Side-chain substitutions in a nanobody against a DUF1878 protein

The starting design was a 120-residue nanobody with no settled position on its target, a DUF1878 domain-containing protein from Bacillaceae. All structures and binding outcomes here were computed, and none was checked by experiment.

Target sequence: MNTLETQEERIDRLELYVHLLRQLVIDQEEYSLWDWAMVNQLNNQQLHSIQQILKNSVLCLMNDELKTIPFEEVSRDLKEVLKTADCPNDDDAVKLLLNKAVKMTPYRRLQYYLD

Starting nanobody: EVQLVESGGGLVQPGGSLTLSCAASGSTSIFDIMAWYRQAPGKKRELVAEILVDGGIDYMDSVKGRFTISRDNAKNSVYLQMNSLRAEDTAVYYCAALNFGDIGPNFQHWGQGTLVTVSS

A model of the two together, with the target as the first chain:
Amino acid sequence: MNTLETQEERIDRLELYVHLLRQLVIDQEEYSLWDWAMVNQLNNQQLHSIQQILKNSVLCLMNDELKTIPFEEVSRDLKEVLKTADCPNDDDAVKLLLNKAVKMTPYRRLQYYLD
Amino acid sequence: EVQLVESGGGLVQPGGSLTLSCAASGSTSIFDIMAWYRQAPGKKRELVAEILVDGGIDYMDSVKGRFTISRDNAKNSVYLQMNSLRAEDTAVYYCAALNFGDIGPNFQHWGQGTLVTVSS
């Protein structure tokens, strides 16, 4: 451990390493939602909540025996999570989040909400 | 360690049928999504069909009505019944499986592939 490094300098170094590691990811499109989460500094609970909202939406879209969750409801639930973070939480933020998610294979059917 | 093993590929005449099988080992959990992909020589790998743990199913347009995906959660297996096969269905078929909550480089698990050739 470098004992000459302050706490602030350590945080700065680790933030640099995160930015460098983001550039080294080989398949950035398949992980675009995770990159978006890092850019918006989401914590584990916030990201988990978003994943659950998106998962439920996909399950309902893909199963004919389930009702599709209306966009208004999905958007509202996503906004509630984003409001707990220090990041944008308006309609444009929800659309950006969904545009990042649909690039990932598991979430591609969420394109339904963007058409 | 999760391993997916495909079987059932082979040579078949146009209009014929094949059943592909894929068994997952090394996992005690049921996967949220199991799917079949295919890749023809010189072409991009494409999603053929997928089936979700709650029974949701989706097919690519060109195989709708001809292919049927199913899964057996107790055996952690997925199947692809391919009917009315055409030359354009010739490809290596890959089994895939994932859970929505998985993060990291092993986000989606892949099998080694099984070759399907549709030729006169």

Numbering runs sequentially along each chain and follows no antibody scheme.

1. Leu52Val shortened a CDR2 side chain that had no assignable partners. When it was introduced into the starting design, predicted binding held steady. The nanobody's position stayed uncertain, and the substitution was not kept.

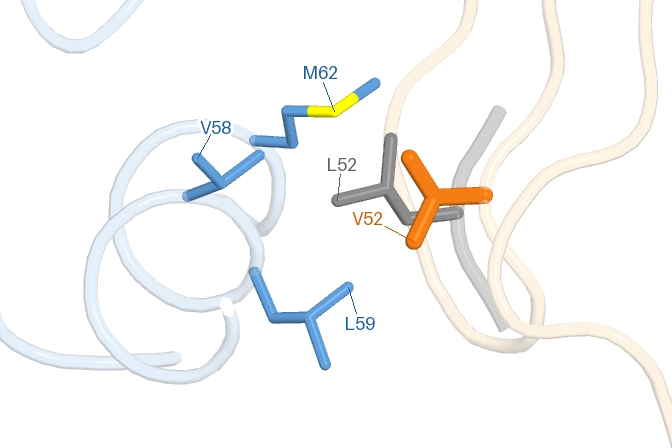
Leu52Val near target Val58, Leu59 and Met62, with the old side chain gray, the new one orange and target residues blue. Throughout, dashed lines are the polar contacts of just the one model drawn; a bond that most other predictions lack is treated as absent in the text.

2. Asp32Tyr replaced a CDR1 carboxylate, its contacts also unknown, with an aromatic ring. Predicted binding after the substitution was weaker than for the start. Neither structure was placed reliably enough to show why.

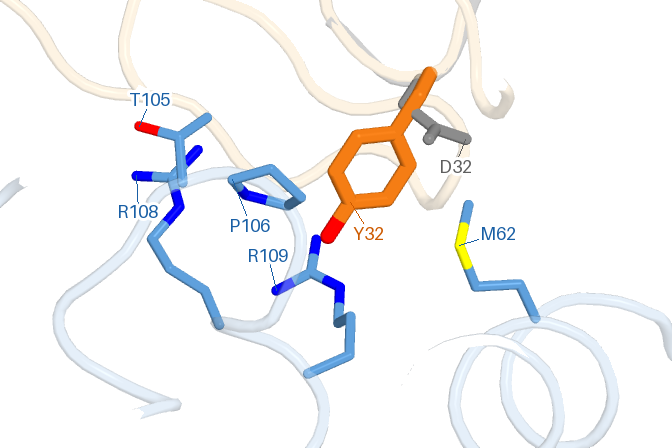
Asp32Tyr, with the old binder laid onto the new pose, near target Met62, Thr105, Pro106, Arg108 and Arg109.

3. Phe107Tyr added a hydroxyl to a CDR3 ring whose surroundings were undefined. The mutant was predicted to engage the target about as tightly as the start. The tyrosine found no consistent partner, and phenylalanine stayed.

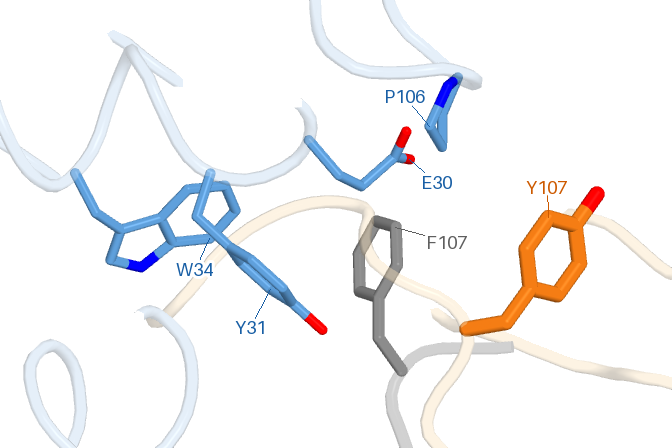
Phe107Tyr with target Glu30, Tyr31, Trp34 and Pro106.

4. Leu52Pro exchanged the unplaced CDR2 leucine for a residue that restricts the backbone. The prediction: likely on par with the start. No clear binding mode emerged, and leucine was retained.

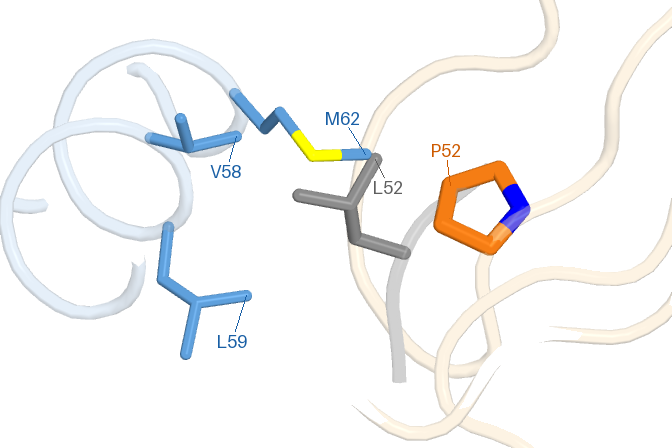
Leu52Pro with target Val58, Leu59 and Met62.

5. Leu98Tyr enlarged a CDR3 residue with no established contacts. When it was introduced, computed binding stayed level with the start. The mutant's orientation remained unresolved, and it was set aside.

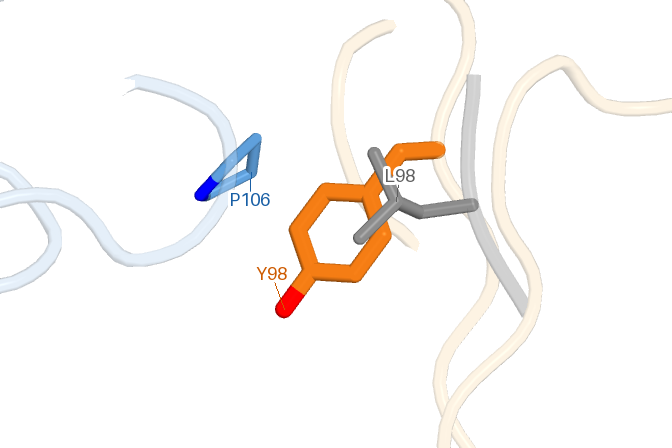
Leu98Tyr beside target Pro106.

6. Asp58Gln removed a CDR2 charge whose partners could not be identified. Binding after this substitution was predicted to be weaker than for the start. The charge may have mattered, but there was no dependable geometry to confirm it.

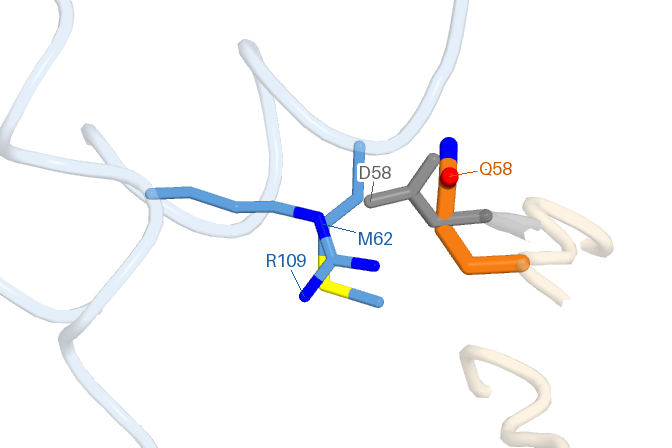
Asp58Gln with target Met62 and Arg109.

7. Gly56Ser gave a side chain to a CDR2 glycine, likewise of uncertain placement. The mutant was expected to engage about as tightly as the start. It too failed to settle, so the start remained the best design so far.

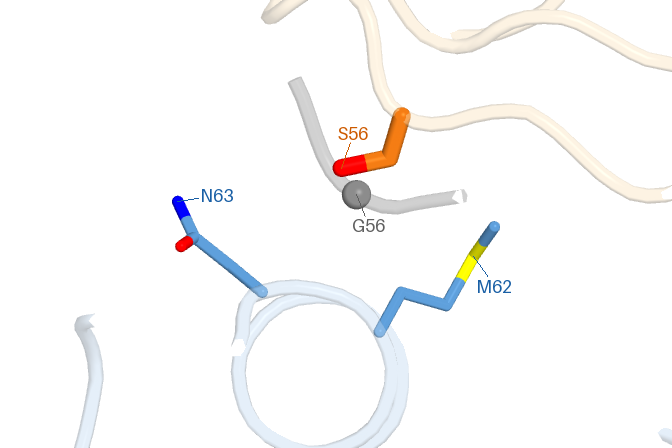
Gly56Ser with target Met62 and Asn63.

8. Asp54Asn + Ile103Phe changed CDR2 and CDR3 together, at positions without defined contacts. The prediction: likely a better binder than the start, and both were carried forward. The nanobody now had a definite seat. Its Asn54 packed against target Leu59 and Asn63, hydrogen-bonding to the backbone of the former and through its own backbone to the latter. Binder Phe103 only grazed target Trp34 and Asn44. An amide can donate a hydrogen bond to a backbone carbonyl where a carboxylate cannot, which may have helped, but neither substitution was tested alone.

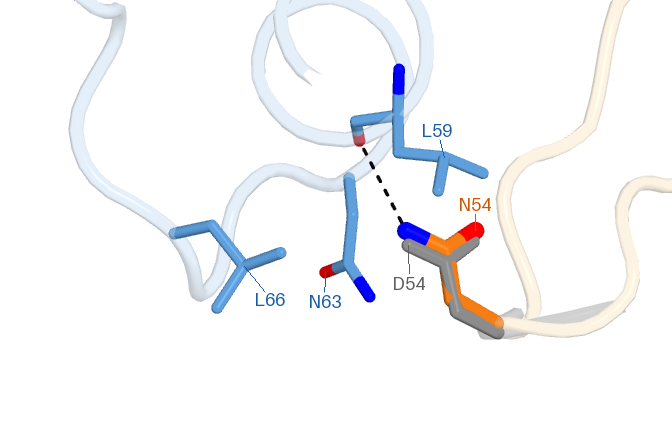
Asp54Asn with target Leu59, Asn63 and Leu66.

9. Asn54Leu + Leu98Ser replaced the asparagine bonded to target Leu59 and Asn63, and a leucine resting on target Pro106. When the pair was introduced into the best design so far, predicted binding declined sharply. The defined pose disappeared. Loss of the amide, of the hydrophobic contact, or of both could have been responsible.

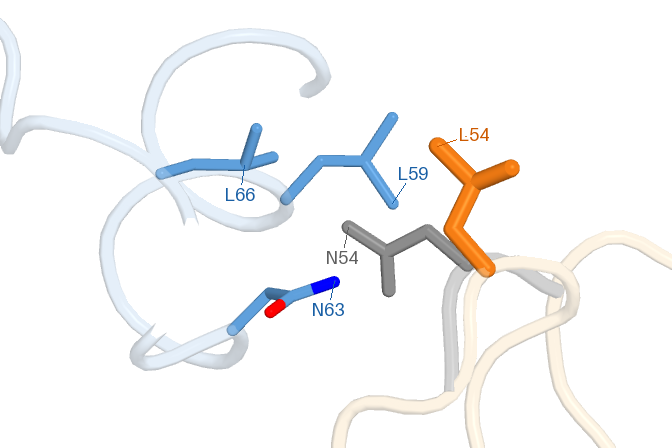
Asn54Leu, with the mutant laid onto the earlier design's pose, near target Leu59, Asn63 and Leu66.

10. Ile57Phe altered a CDR2 residue that just brushed target Met62. Predicted binding afterward was stronger, and this became the best design so far. Binder Phe57 made a main-chain hydrogen bond with the backbone of target Met62. Elsewhere, binder Leu52 reached target Val58 and binder Asn106 bonded to target Thr105, while binder Asp58 lost its salt bridge to target Arg108. The ring probably acted indirectly, by adjusting how the loop sat.

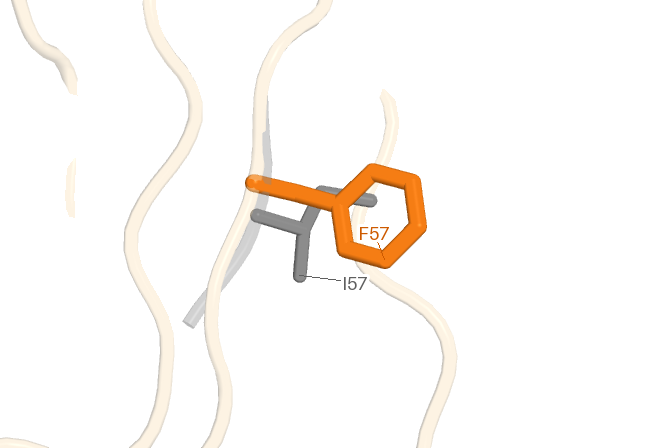
Ile57Phe, with no target residue near enough to draw.

11. Leu52Glu + Pro105Gln put polar groups where the leucine had covered target Val58, Leu59 and Met62 and the CDR3 proline had met target Tyr31. The mutant was predicted to engage less tightly than the best design so far. Binder Glu52 still touched target Met62, joined by binder Ile33, and hydrogen-bonded to target Asn63. However, binder Gln105 had no lasting contact, and binder Asn54 let go of target Leu59. The new contacts apparently did not repay these losses.

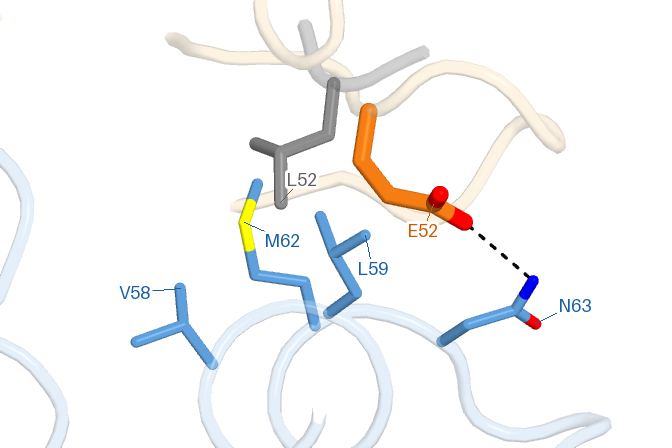
Leu52Glu with target Val58, Leu59, Met62 and Asn63.

12. Phe100Trp + Asn106Phe enlarged two CDR3 residues. The phenylalanine had lain against target Lys55, Val58, Pro106 and Tyr107, and the asparagine had hydrogen-bonded to target Thr105. The prediction: likely a poorer binder than the best design so far. The tryptophan added target Leu59, while binder Phe106 moved to target Glu30 and Met104. Binder Leu52, Asp58 and Pro105 lost contact with target Val58, Met62 and Tyr31, respectively, suggesting that the extra bulk disturbed the surrounding fit.

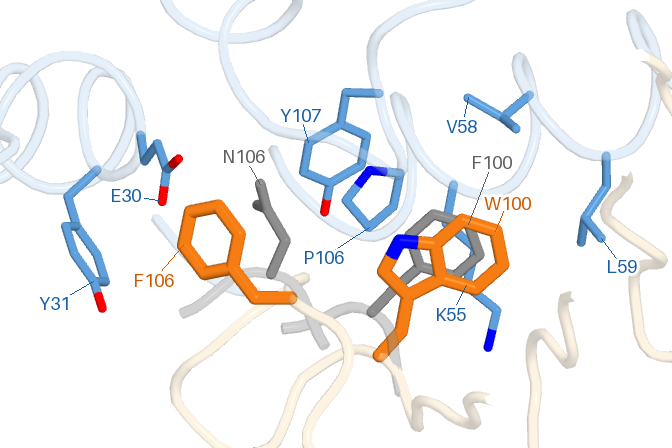
Phe100Trp + Asn106Phe with target Glu30, Tyr31, Lys55, Val58, Leu59, Pro106 and Tyr107.

13. Asp58Tyr + Asn106Leu removed an aspartate that touched target Met62 and formed a salt bridge with target Arg109, along with the amide bonded to target Thr105. When they were introduced into the best design so far, modelled binding held steady, and neither was kept. Binder Tyr58 leaned on target Arg109, and binder Leu106 on target Glu30 and Pro106. Packing may have offset the missing polar bonds.

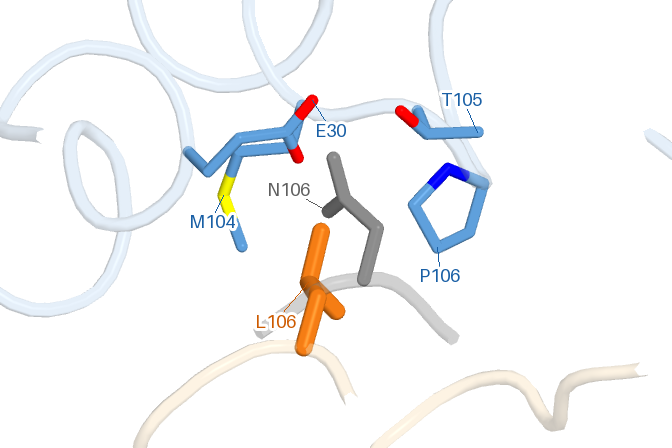
Asn106Leu with target Glu30, Met104, Thr105 and Pro106.

14. Asn54Met + Pro105Ala replaced the asparagine holding target Leu59 and Asn63 and the proline against target Tyr31. Predicted binding afterward was far weaker than for the best design so far. The nanobody could no longer be placed reliably. Methionine lacks the amide and alanine leaves the loop freer, so either could have contributed.

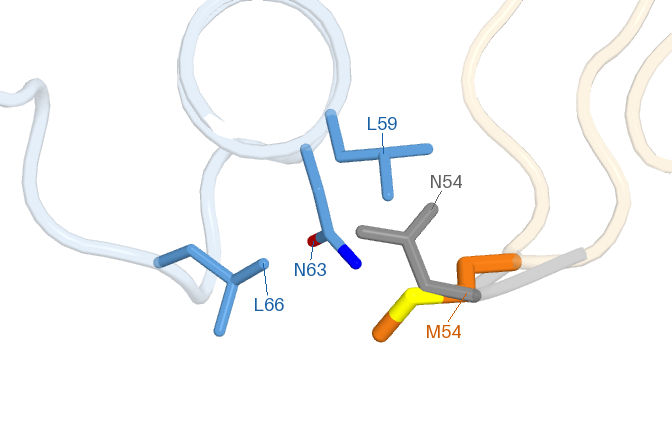
Asn54Met with target Leu59, Asn63 and Leu66.

15. Phe103Leu removed a CDR3 ring that by then rested on target Leu47. The mutant was predicted to engage about as tightly as the best design so far, and was not adopted. The leucine's backbone hydrogen-bonded to target Trp34, an interaction that needs no ring, which may explain the tolerance.

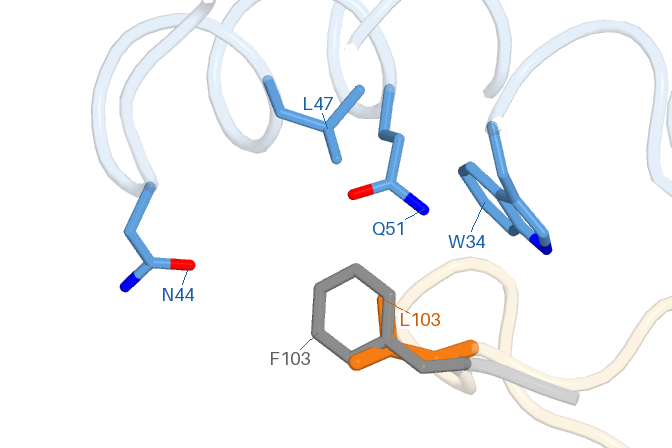
Phe103Leu with target Trp34, Asn44, Leu47 and Gln51.

16. Glu50Trp + Phe100Gln replaced a CDR2 glutamate that touched target Met62 and paired with target Arg108, plus the ring lying among target Lys55, Val58, Pro106 and Tyr107. The prediction: likely a much poorer binder than the best design so far. The tryptophan met target Met62, Thr105 and Pro106, but the glutamine held nothing consistently. Binder Phe103 took over some of the old ring's partners, while binder Leu98 lost target Pro106 and binder Asn106 lost its bond to target Thr105. The rearrangement probably could not replace both a salt bridge and an aromatic anchor.

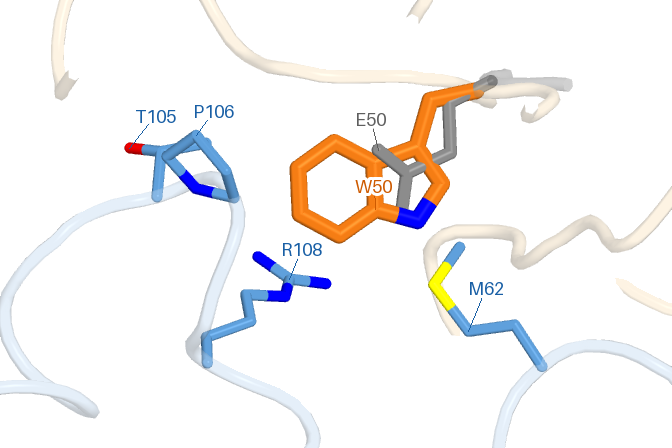
Glu50Trp with target Met62, Thr105, Pro106 and Arg108.

17. Gly104Ser changed a CDR3 glycine that skimmed target Tyr31 and Trp34. When it was introduced into the best design so far, predicted binding improved greatly, and it was kept. The serine itself made only glancing contact with target Pro106, but its neighbors gained. Binder Phe103 reached target Gln51, and binder Pro105 packed against target Met104 and formed a backbone-to-backbone hydrogen bond with target Thr105. Replacing the flexible glycine plausibly favored a better-fitting loop shape.

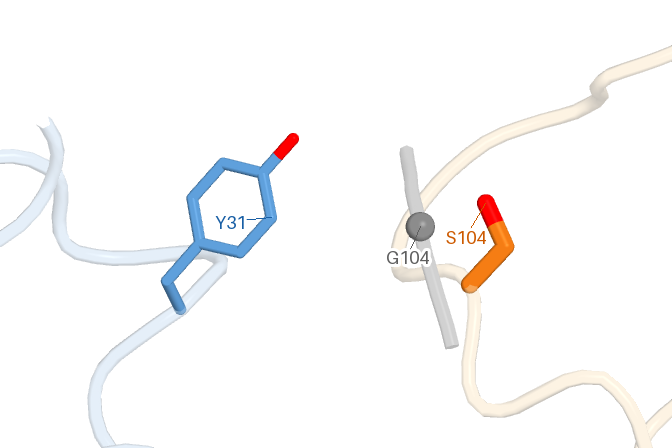
Gly104Ser beside target Tyr31.

The best design overall carried Asp54Asn + Ile57Phe + Ile103Phe + Gly104Ser. It had a well-defined interface and was predicted to bind far better than the start.

Final nanobody: EVQLVESGGGLVQPGGSLTLSCAASGSTSIFDIMAWYRQAPGKKRELVAEILVNGGFDYMDSVKGRFTISRDNAKNSVYLQMNSLRAEDTAVYYCAALNFGDFSPNFQHWGQGTLVTVSS

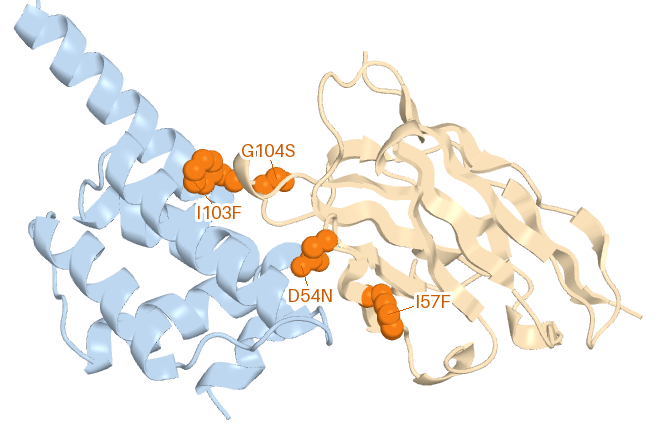
The final complex, with the target pale blue, the binder pale orange and the side chains that differ from the start as orange spheres.

The predictions favored a binder that covered the target's helical patch of Val58, Leu59 and Met62 with a nonpolar side chain, Leu52, and spanned target Lys55, Val58, Pro106 and Tyr107 with an aromatic one, Phe100. Beside them, binder Asn54 supplied an amide for the target backbone, and binder Phe57 bonded through its main chain. Acidic binder residues met the target's positive charges: Asp32 paired with Lys55, Glu50 with Arg108 and Arg109, and Asp58 with Arg109. In CDR3, serine was strongly favored over glycine at binder position 104, with Phe103 lying against target Trp34, Leu47, His48 and Gln51, and Pro105 against target Glu30, Tyr31 and Met104. The binder tolerated leucine at 103, as well as tyrosine at 58 together with leucine at 106.

The predictions disfavored Asp32Tyr and Asp58Gln in the starting binder. They also went against mutants that made binder position 54 hydrophobic, put polar residues at 52, 98 or 100, removed the proline at 105, or placed larger aromatics at 50, 100 or 106, although those warnings all came from paired substitutions whose individual effects were not separated.